Nanobody variants against a bacterial DUF7660 domain-containing protein

Target, the DUF7660 domain-containing protein: MDLNDTGAVKNREDLAAYVRALAEESATPPDYWENVDLPRYLEAMSSWIGSMDGWARNQGRELPEQPTWSLVADILRAACVYE

Starting nanobody, numbered sequentially along the chain: QVQLVESGGGLVQAGGSLRLSCTASGYDFKRMNLAWYRQAPGKERELVAAISKKRTITYADSVKGRFTISRDNTKNTVSLQMDSLKPEDTAVYYCNAKFFPGGSPYLQNFWGQGTQVTVSS

Predicted complex (target, then binder):
């Protein structure tokens, strides 16, 4: 699964596979990971969730009332790299 | 928009040296992860050297000890010093930039047009 193609995550089985791939990458994280321990990862995730309306607007998108499976993948990926 | 422009390719005798340079524009250079790839005719494009925004460096085994990657964040350039060149280093060399724009989970991946390096025996 391509960790940079969160749009390919369409159902819960895709999300489970996505998270498994993310866990494997986290064991030897590429240098572009900013948040390489659990406290930093969760802090970044919280901050990104709090500001994701700005990100959605820049993409010409509206945030759905309920998160899609691909939006959950977006959150998980952003937490790796968000400063 | 992001643009990558390579220079420094050419024809050189085996054992000689060349220095490739790539100038990046259109995004904050110090936030880019930069690399040189190469592609010989009929072969797949392969990583030669990479230097991250944190200055972590990786080399392909075939070029270790002969090639040196570096970056100048003041001039927005990434360079590849190629010493002890061999005919098997003959290829088109491509500059590559990867980065996550602020607030985006989507990796951006840009390529230059390539510069030919030919090493004659």
């Amino acid at each position: 699964m391509d960790l940079n193609d969160t749009g390919a995550v369409k159902n819960r089985e895709d999300l489970a596979a996505y998270v498994r791939a993310l866990a494997e990458e986290s064991a030897t994280p590429p240098d572009y990971w900013e948040n390489v321990d659990l406290p930093r990862y969760l802090e970044a995730m919280s901050s990104w969730i709090g500001s994701m309306d700005g990100w959605a607007r820049n993409q010409g998108r509206e945030l759905p009332e309920q998160p899609t499976w691909s939006l959950v993948a977006d959150i998980l990926r952003a937490a790796c790299v968000y400063e | 928009q992001v643009q990558l422009v390579e220079s420094g390719g050419g024809l050189v005798q085996a054992g000689g040296s060349l220095r490739l340079s790539c100038t990046a524009s259109g995004y904050d250079f110090k936030r880019m992860n930069l690399a040189w790839y190469r592609q010989a005719p009929g072969k797949e494009r392969e990583l030669v050297a990479a230097i991250s925004k944190k200055r972590t460096i990786t080399y392909a085994d075939s070029v270790k000890g002969r090639f040196t990657i570096s970056r100048d964040n003041t001039k927005n350039t990434v360079s590849l010093q190629m010493d002890s060149l061999k005919p098997e280093d003959t290829a088109v060399y491509y500059c590559n930039a990867k980065f996550f724009p602020g607030g985006s989970p989507y990796l951006q991946n840009f390529w230059g047009q390539g510069t030919q390096v030919t090493v004659s025996s």

All structures and binding effects described here were computed, and none was measured.

1. Changing the binder's Gly102 to Arg, in CDR3, raised predicted affinity over the starting design. The start could not be placed reliably on the target, and in the variant Arg102 made no consistent contact, so the contacts did not explain the gain. This variant became the incumbent, the design to which the next change was applied and against which it was judged.

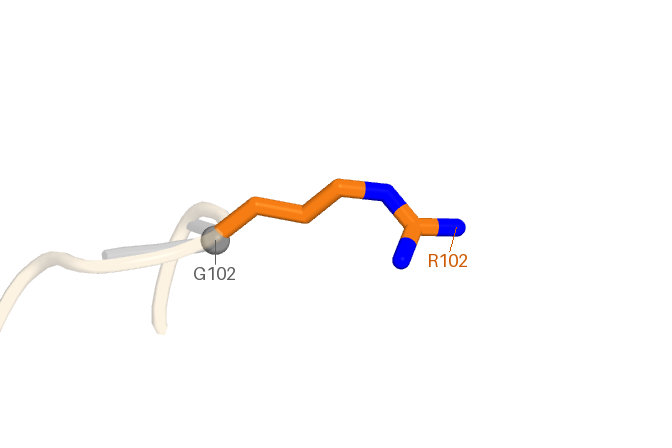
Gly102 to Arg, with no target residue near enough to draw; close-ups show old side chains in gray, new ones in orange and target residues in blue. Throughout, dashed lines are the polar contacts of just the one model drawn; some don't hold up in repeat predictions, and the text doesn't count them.

2. With Gly103 to Ser in CDR3, the nanobody was predicted to bind worse. Gly103 had formed a backbone hydrogen bond to the target's Trp48, whereas the serine variant had no dependable binding orientation. Glycine needs little room and allows unusual backbone angles, either of which may have mattered here. The incumbent stayed.

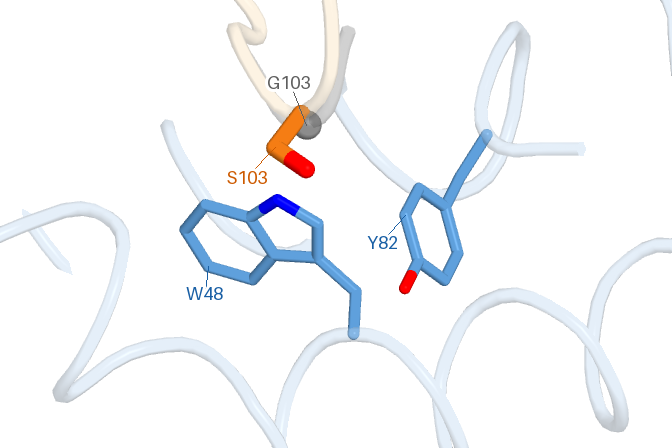
Gly103 to Ser, with target Trp48 and Tyr82.

3. Phe100 to Glu and Ser104 to Trp, both in CDR3, lowered predicted affinity sharply. Phe100 had rested against the target's Tyr32 and Val81, while Ser104 had only grazed its Trp55 and Val81. The variant could not be positioned with confidence. A charge on a hydrophobic patch or a bulky ring in place of a small residue could each have been responsible, and both changes were dropped.

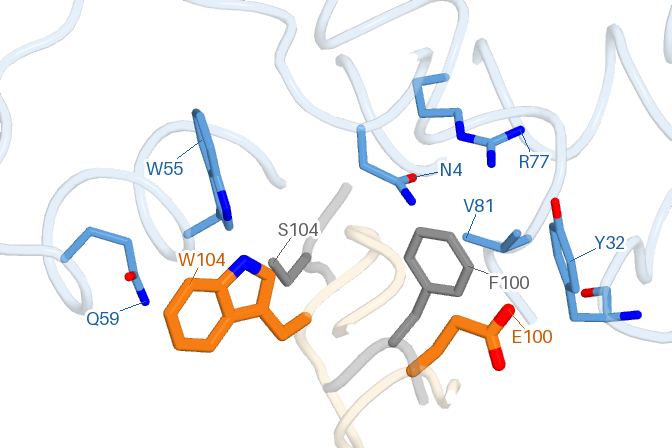
Phe100 to Glu and Ser104 to Trp, with target residues including Tyr32, Trp55 and Val81.

4. The variant combining Asn33 to Thr in CDR1 with Gly103 to Asn in CDR3 was predicted to bind far worse. Asn33 had lightly brushed the target's Tyr32, and Gly103 had held the backbone hydrogen bond to its Trp48. The new complex was too uncertain to read. The loss was consistent with a need for glycine at 103, although Thr33 may have contributed. Neither change was kept.

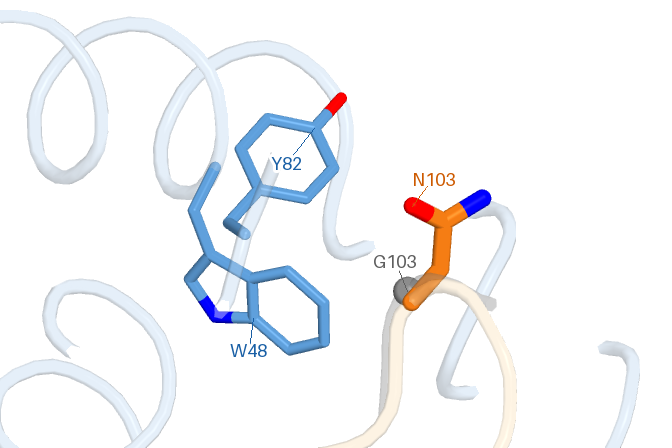
Gly103 to Asn, with target Trp48 and Tyr82.

5. Predicted affinity rose with Ser52 to Gly in CDR2. Ser52 had pressed against the target's Asp31, which the glycine hardly reached, but its neighbours gained contacts. The binder's Lys53 now lay against target Tyr32, and Lys54 met Asp31 with both close contact and a backbone hydrogen bond, although Thr56 lost its packing there. Removing the side chain probably let CDR2 settle more closely around this target loop. The variant became the incumbent.

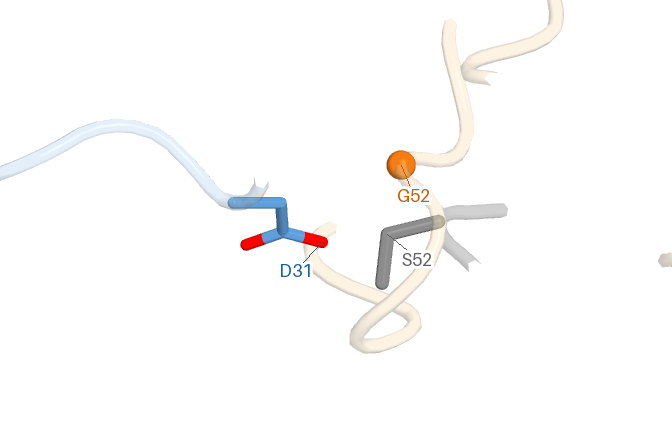
Ser52 to Gly, with target Asp31.

6. Thr56 to Leu in CDR2, together with Leu107 to Glu in CDR3, produced a large fall in predicted affinity. Thr56 had hydrogen-bonded to the target's Asp31 through both backbone and side chain, whereas leucine merely leaned on it. Glu107 replaced nonpolar contact with target Asn4 by a hydrogen bond. Leaving an aspartate with a greasy neighbour in place of a polar partner was a plausible cost, but the changes were not separated. Both were discarded.

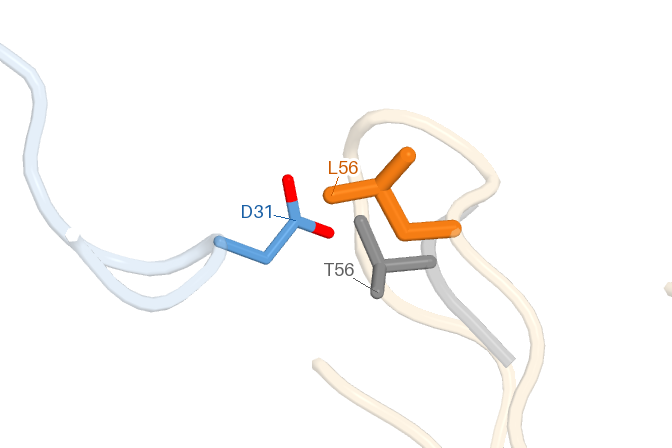
Thr56 to Leu, with target Asp31.

7. After Lys53 to Pro and Lys54 to Tyr in CDR2, the nanobody was predicted to bind much worse. Both lysines had contacted the target's Asp31 and made backbone hydrogen bonds to it. Lys53 had also touched target Tyr32 and formed a salt bridge with Glu34, while Lys54 had hydrogen-bonded to the backbone of target Trp33. No reliable arrangement emerged for the variant. The pair removed positive charge beside an acidic loop, and proline lacks a backbone NH, so several causes were possible. The incumbent stood.

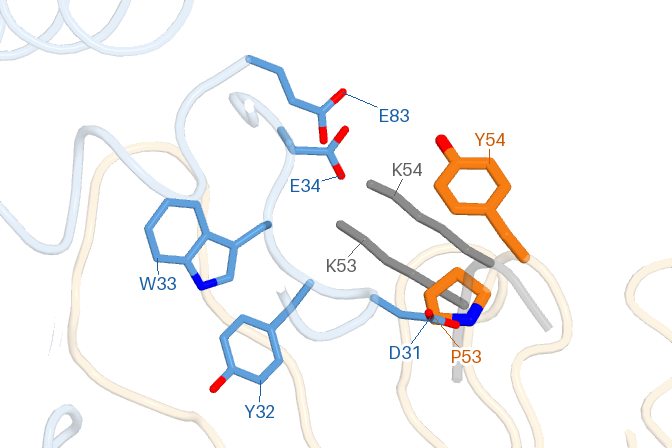
Lys53 to Pro and Lys54 to Tyr, laid onto the earlier design's pose, with target Asp31, Tyr32, Trp33 and Glu34.

8. Lys53 to Arg on its own lowered predicted affinity. Arginine kept the salt bridge with the target's Glu34 and still lay against Asp31, but the backbone hydrogen bond to Asp31 and the contact with Tyr32 disappeared. In this setting, preserving the charge apparently did not preserve the fit of the loop. The incumbent kept its lysine.

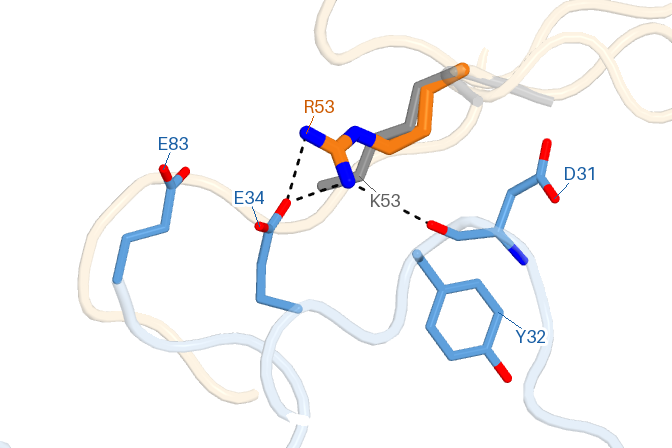
Lys53 to Arg, with target Asp31, Tyr32, Glu34 and Glu83.

9. Changing Tyr106 to Lys in CDR3 gave a variant predicted to bind worse. The tyrosine had nestled against the target's Trp55, Gln59 and Asp74 and hydrogen-bonded to its Arg61 and Asp74. Lysine offered a salt bridge with Asp74 and a hydrogen bond to target Thr6 instead. These seemed a poor exchange for a ring and hydroxyl that served both the nonpolar and polar parts of the site, and Tyr106 was retained.

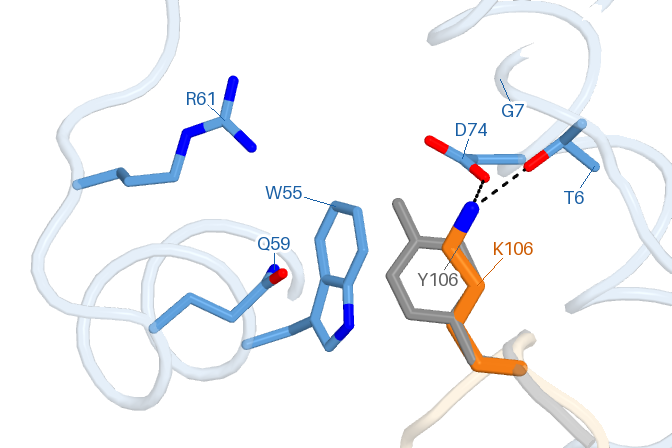
Tyr106 to Lys, with target Thr6, Trp55, Gln59, Arg61 and Asp74.

10. Asn33 to Asp in CDR1 raised predicted affinity. The asparagine had made only glancing contact with the target's Asp31 and Tyr32. The aspartate put a negative charge near that same Asp31, which would ordinarily be unfavorable, so the contacts did not account for the improvement. This variant took over as the incumbent.

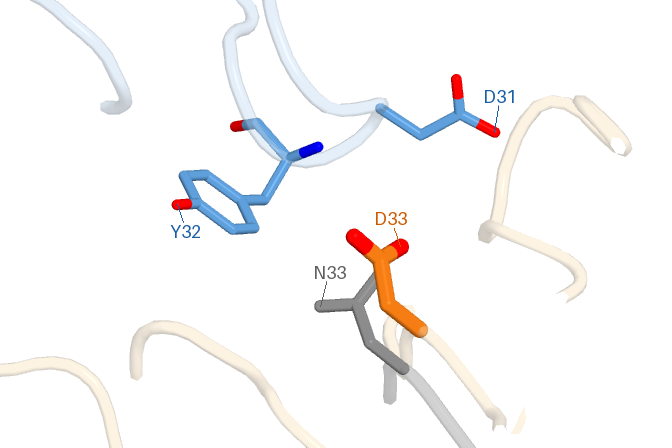
Asn33 to Asp, with target Asp31 and Tyr32.

11. Predicted affinity fell steeply with Asp33 to Tyr in CDR1 and Leu107 to Ser in CDR3. Tyr33 removed the like-charge pairing, lay against the target's Asp31 and Tyr32, and hydrogen-bonded to its Glu34. Ser107 traded packing on target Asn4 for hydrogen bonds.

Nearby contacts shifted too. The binder's Gly52 gained a backbone hydrogen bond to target Asp31, and Lys53 and Lys54 gained salt bridges with target Glu83 and Glu34, respectively. However, Lys53 lost its hold on Asp31, and the binder's Arg31 lost its salt bridge with Glu83. The large ring may have displaced CDR2, though losing Leu107 could also have mattered. Neither change went forward.

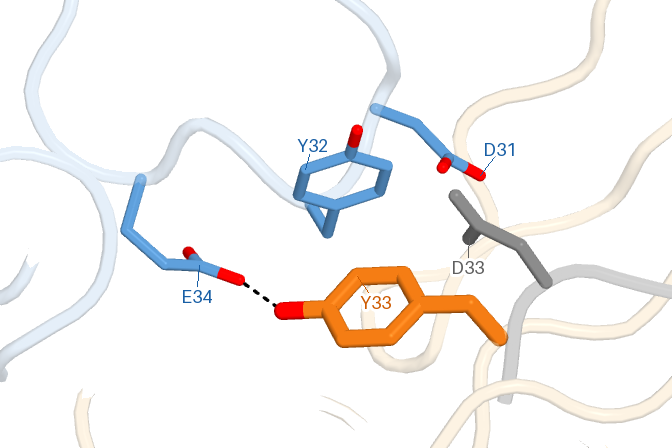
Asp33 to Tyr, with target Asp31, Tyr32 and Glu34.

12. A variant carrying Lys54 to Arg and Thr56 to Ser in CDR2 was predicted to bind worse. Arg54 kept the lysine's contacts and added a salt bridge with the target's Glu34 and a hydrogen bond to the backbone of its Asp31. Ser56 kept the backbone hydrogen bond to Asp31 but lost the side-chain one. As in variant 6, that loss accompanied a setback, suggesting a role for threonine without isolating it. The incumbent remained.

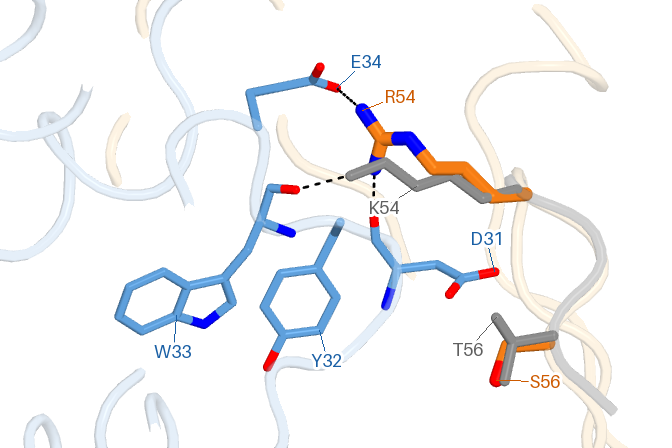
Lys54 to Arg and Thr56 to Ser, with target Asp31, Tyr32, Trp33 and Glu34.

13. Leu107 to Ile in CDR3 left predicted affinity essentially unchanged. Isoleucine sat against the target's Asn4 as leucine had, suggesting that either branched hydrophobic side chain could serve. The incumbent kept Leu107.

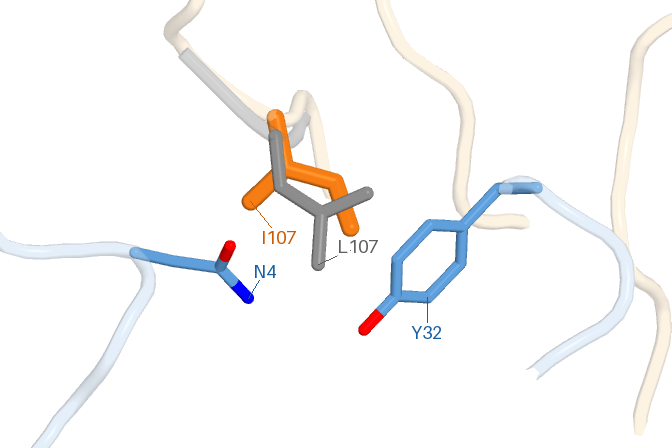
Leu107 to Ile, with target Asn4 and Tyr32.

14. With Lys53 to Arg in CDR2 and Lys98 to Tyr in CDR3, the nanobody was predicted to bind better. This time Arg53 preserved the lysine's contacts with the target's Asp31, Tyr32 and Glu34, including the backbone hydrogen bond. Lys98 had had no steady partner, whereas Tyr98 lay against target Tyr32. Since Arg53 alone had been unfavorable in variant 8, the new aromatic contact was the likelier source of the gain. However, Tyr98 was never tried alone, and the binder had since acquired Asp33. Both changes entered the incumbent.

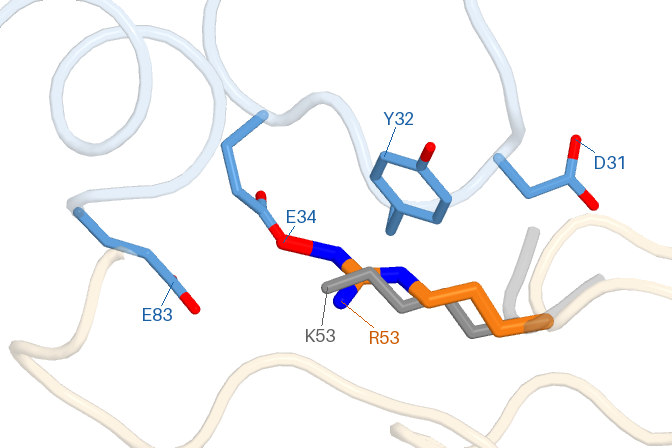
Lys53 to Arg, with target Asp31, Tyr32, Glu34 and Glu83.

15. Arg55 to Gly in CDR2 and Leu107 to Ile in CDR3 made no appreciable difference to predicted affinity. Gly55 kept the backbone hydrogen bond to the target's Asp31, and Ile107 kept the contact with its Asn4. Because the isoleucine had been neutral before, position 55 appeared to work mainly through its backbone. The incumbent was left as it was.

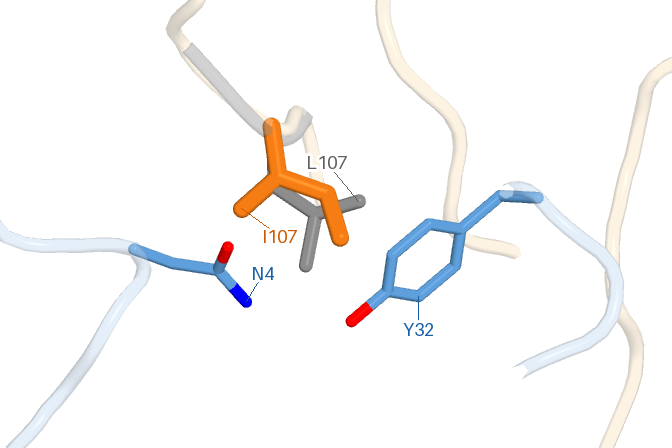
Leu107 to Ile, with target Asn4 and Tyr32.

16. Lys30 to Ser and Met32 to Ile, both in CDR1, raised predicted affinity. Neither position touched the target consistently before or after, so the contacts offered no explanation. An indirect effect on the shape of the loop was possible. The variant became the incumbent with both changes.

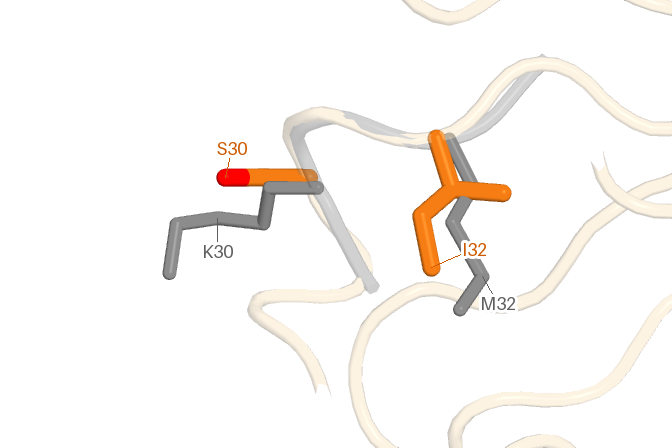
Lys30 to Ser and Met32 to Ile, with no target residue near enough to draw.

17. Gly103 to Thr with Tyr106 to Leu, both in CDR3, was predicted to bind far worse. Thr103 lost the backbone hydrogen bond to the target's Trp48 and only skimmed its Trp48 and Trp55. Leu106 still met Trp55 but gave up the contact with target Asp74 and the hydrogen bonds to Arg61 and Asp74. The binder's Pro105 also came away from Asp74, while Arg102 gained a salt bridge with target Glu83. CDR3 had probably lost its seating on the helices, though the blame could not be divided. Both changes were dropped.

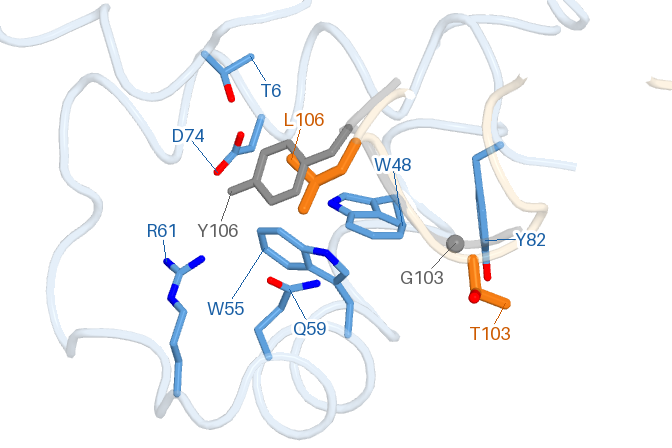
Gly103 to Thr and Tyr106 to Leu, with target Trp48, Trp55, Arg61 and Asp74.

18. Gly52 to Arg in CDR2 brought a large fall in predicted affinity. Where glycine had hardly reached the target's Asp31, arginine lay against Asp31 and Tyr32 and hydrogen-bonded to the Asp31 backbone. The binder's Arg53 and Lys54 gained salt bridges with target Glu83 and Glu34, respectively, and its Asp33 no longer sat near Asp31. Yet Arg53 lost its packing and backbone hydrogen bond there. Together with variant 5, this suggested that a side chain at 52 disturbed the close fit of CDR2. The incumbent stayed.

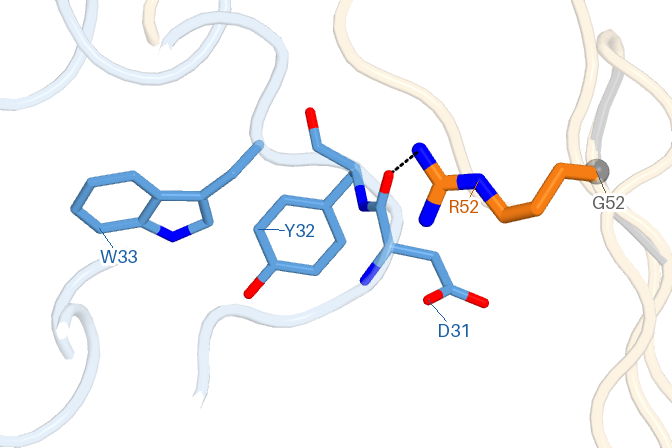
Gly52 to Arg, with the old binder laid onto the new pose and target Asp31, Tyr32 and Trp33 drawn.

The best design overall was variant 16, which carried Lys30 to Ser, Met32 to Ile, Asn33 to Asp, Ser52 to Gly, Lys53 to Arg, Lys98 to Tyr and Gly102 to Arg. It was predicted to bind far better than the start, with a confidently modelled interface.

Final sequence: QVQLVESGGGLVQAGGSLRLSCTASGYDFSRIDLAWYRQAPGKERELVAAIGRKRTITYADSVKGRFTISRDNTKNTVSLQMDSLKPEDTAVYYCNAYFFPRGSPYLQNFWGQGTQVTVSS

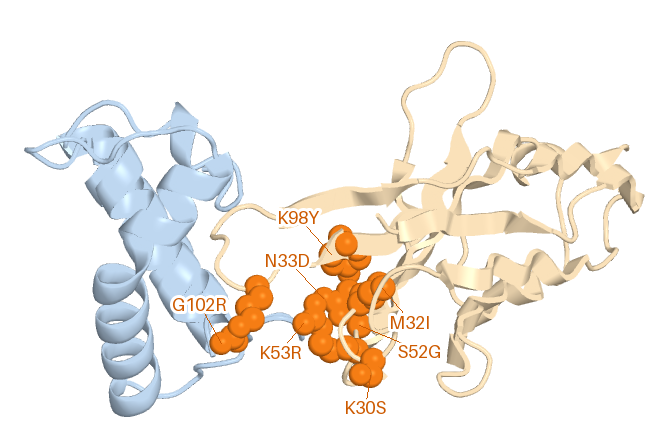
The whole final complex, with the target pale blue, the binder pale orange and side chains that differ from the start as orange spheres.

At the target's acidic loop, from Asp31 to Glu34, the predictions favored a closely fitted CDR2. The binder's residues 53 to 56 made backbone hydrogen bonds to Asp31, with glycine at 52, basic residues at 53 and 54, and threonine at 56. Arginine at 53 was favored only in the variant that also brought Tyr98, while position 55 tolerated glycine. In CDR1, Arg31 formed salt bridges with target Glu34 and Glu83, and Asp33 was preferred for reasons the contacts left unclear.

In CDR3, the predictions favored aromatic and compact residues. Tyr98 and Phe100 covered target Tyr32, with Phe100 also reaching Arg77 and Val81. Gly103 hydrogen-bonded to target Trp48, and Pro105, which was never varied, sat among Trp48, Trp55, Asp74, Arg77 and Ala78. Tyr106 supplied a ring against target Trp55 and hydrogen bonds to Arg61 and Asp74, while leucine or isoleucine at 107 suited target Asn4.

The predictions argued against side chains at 52 or 103 and against replacing Tyr106. Less firmly, because the changes came in pairs, they disfavored bulk at 33 or 104, charge at 100, proline at 53 with tyrosine at 54, loss of Thr56, and polar residues at 107. New salt bridges repeatedly failed to raise predicted affinity when existing packing or hydrogen bonds were lost along the way.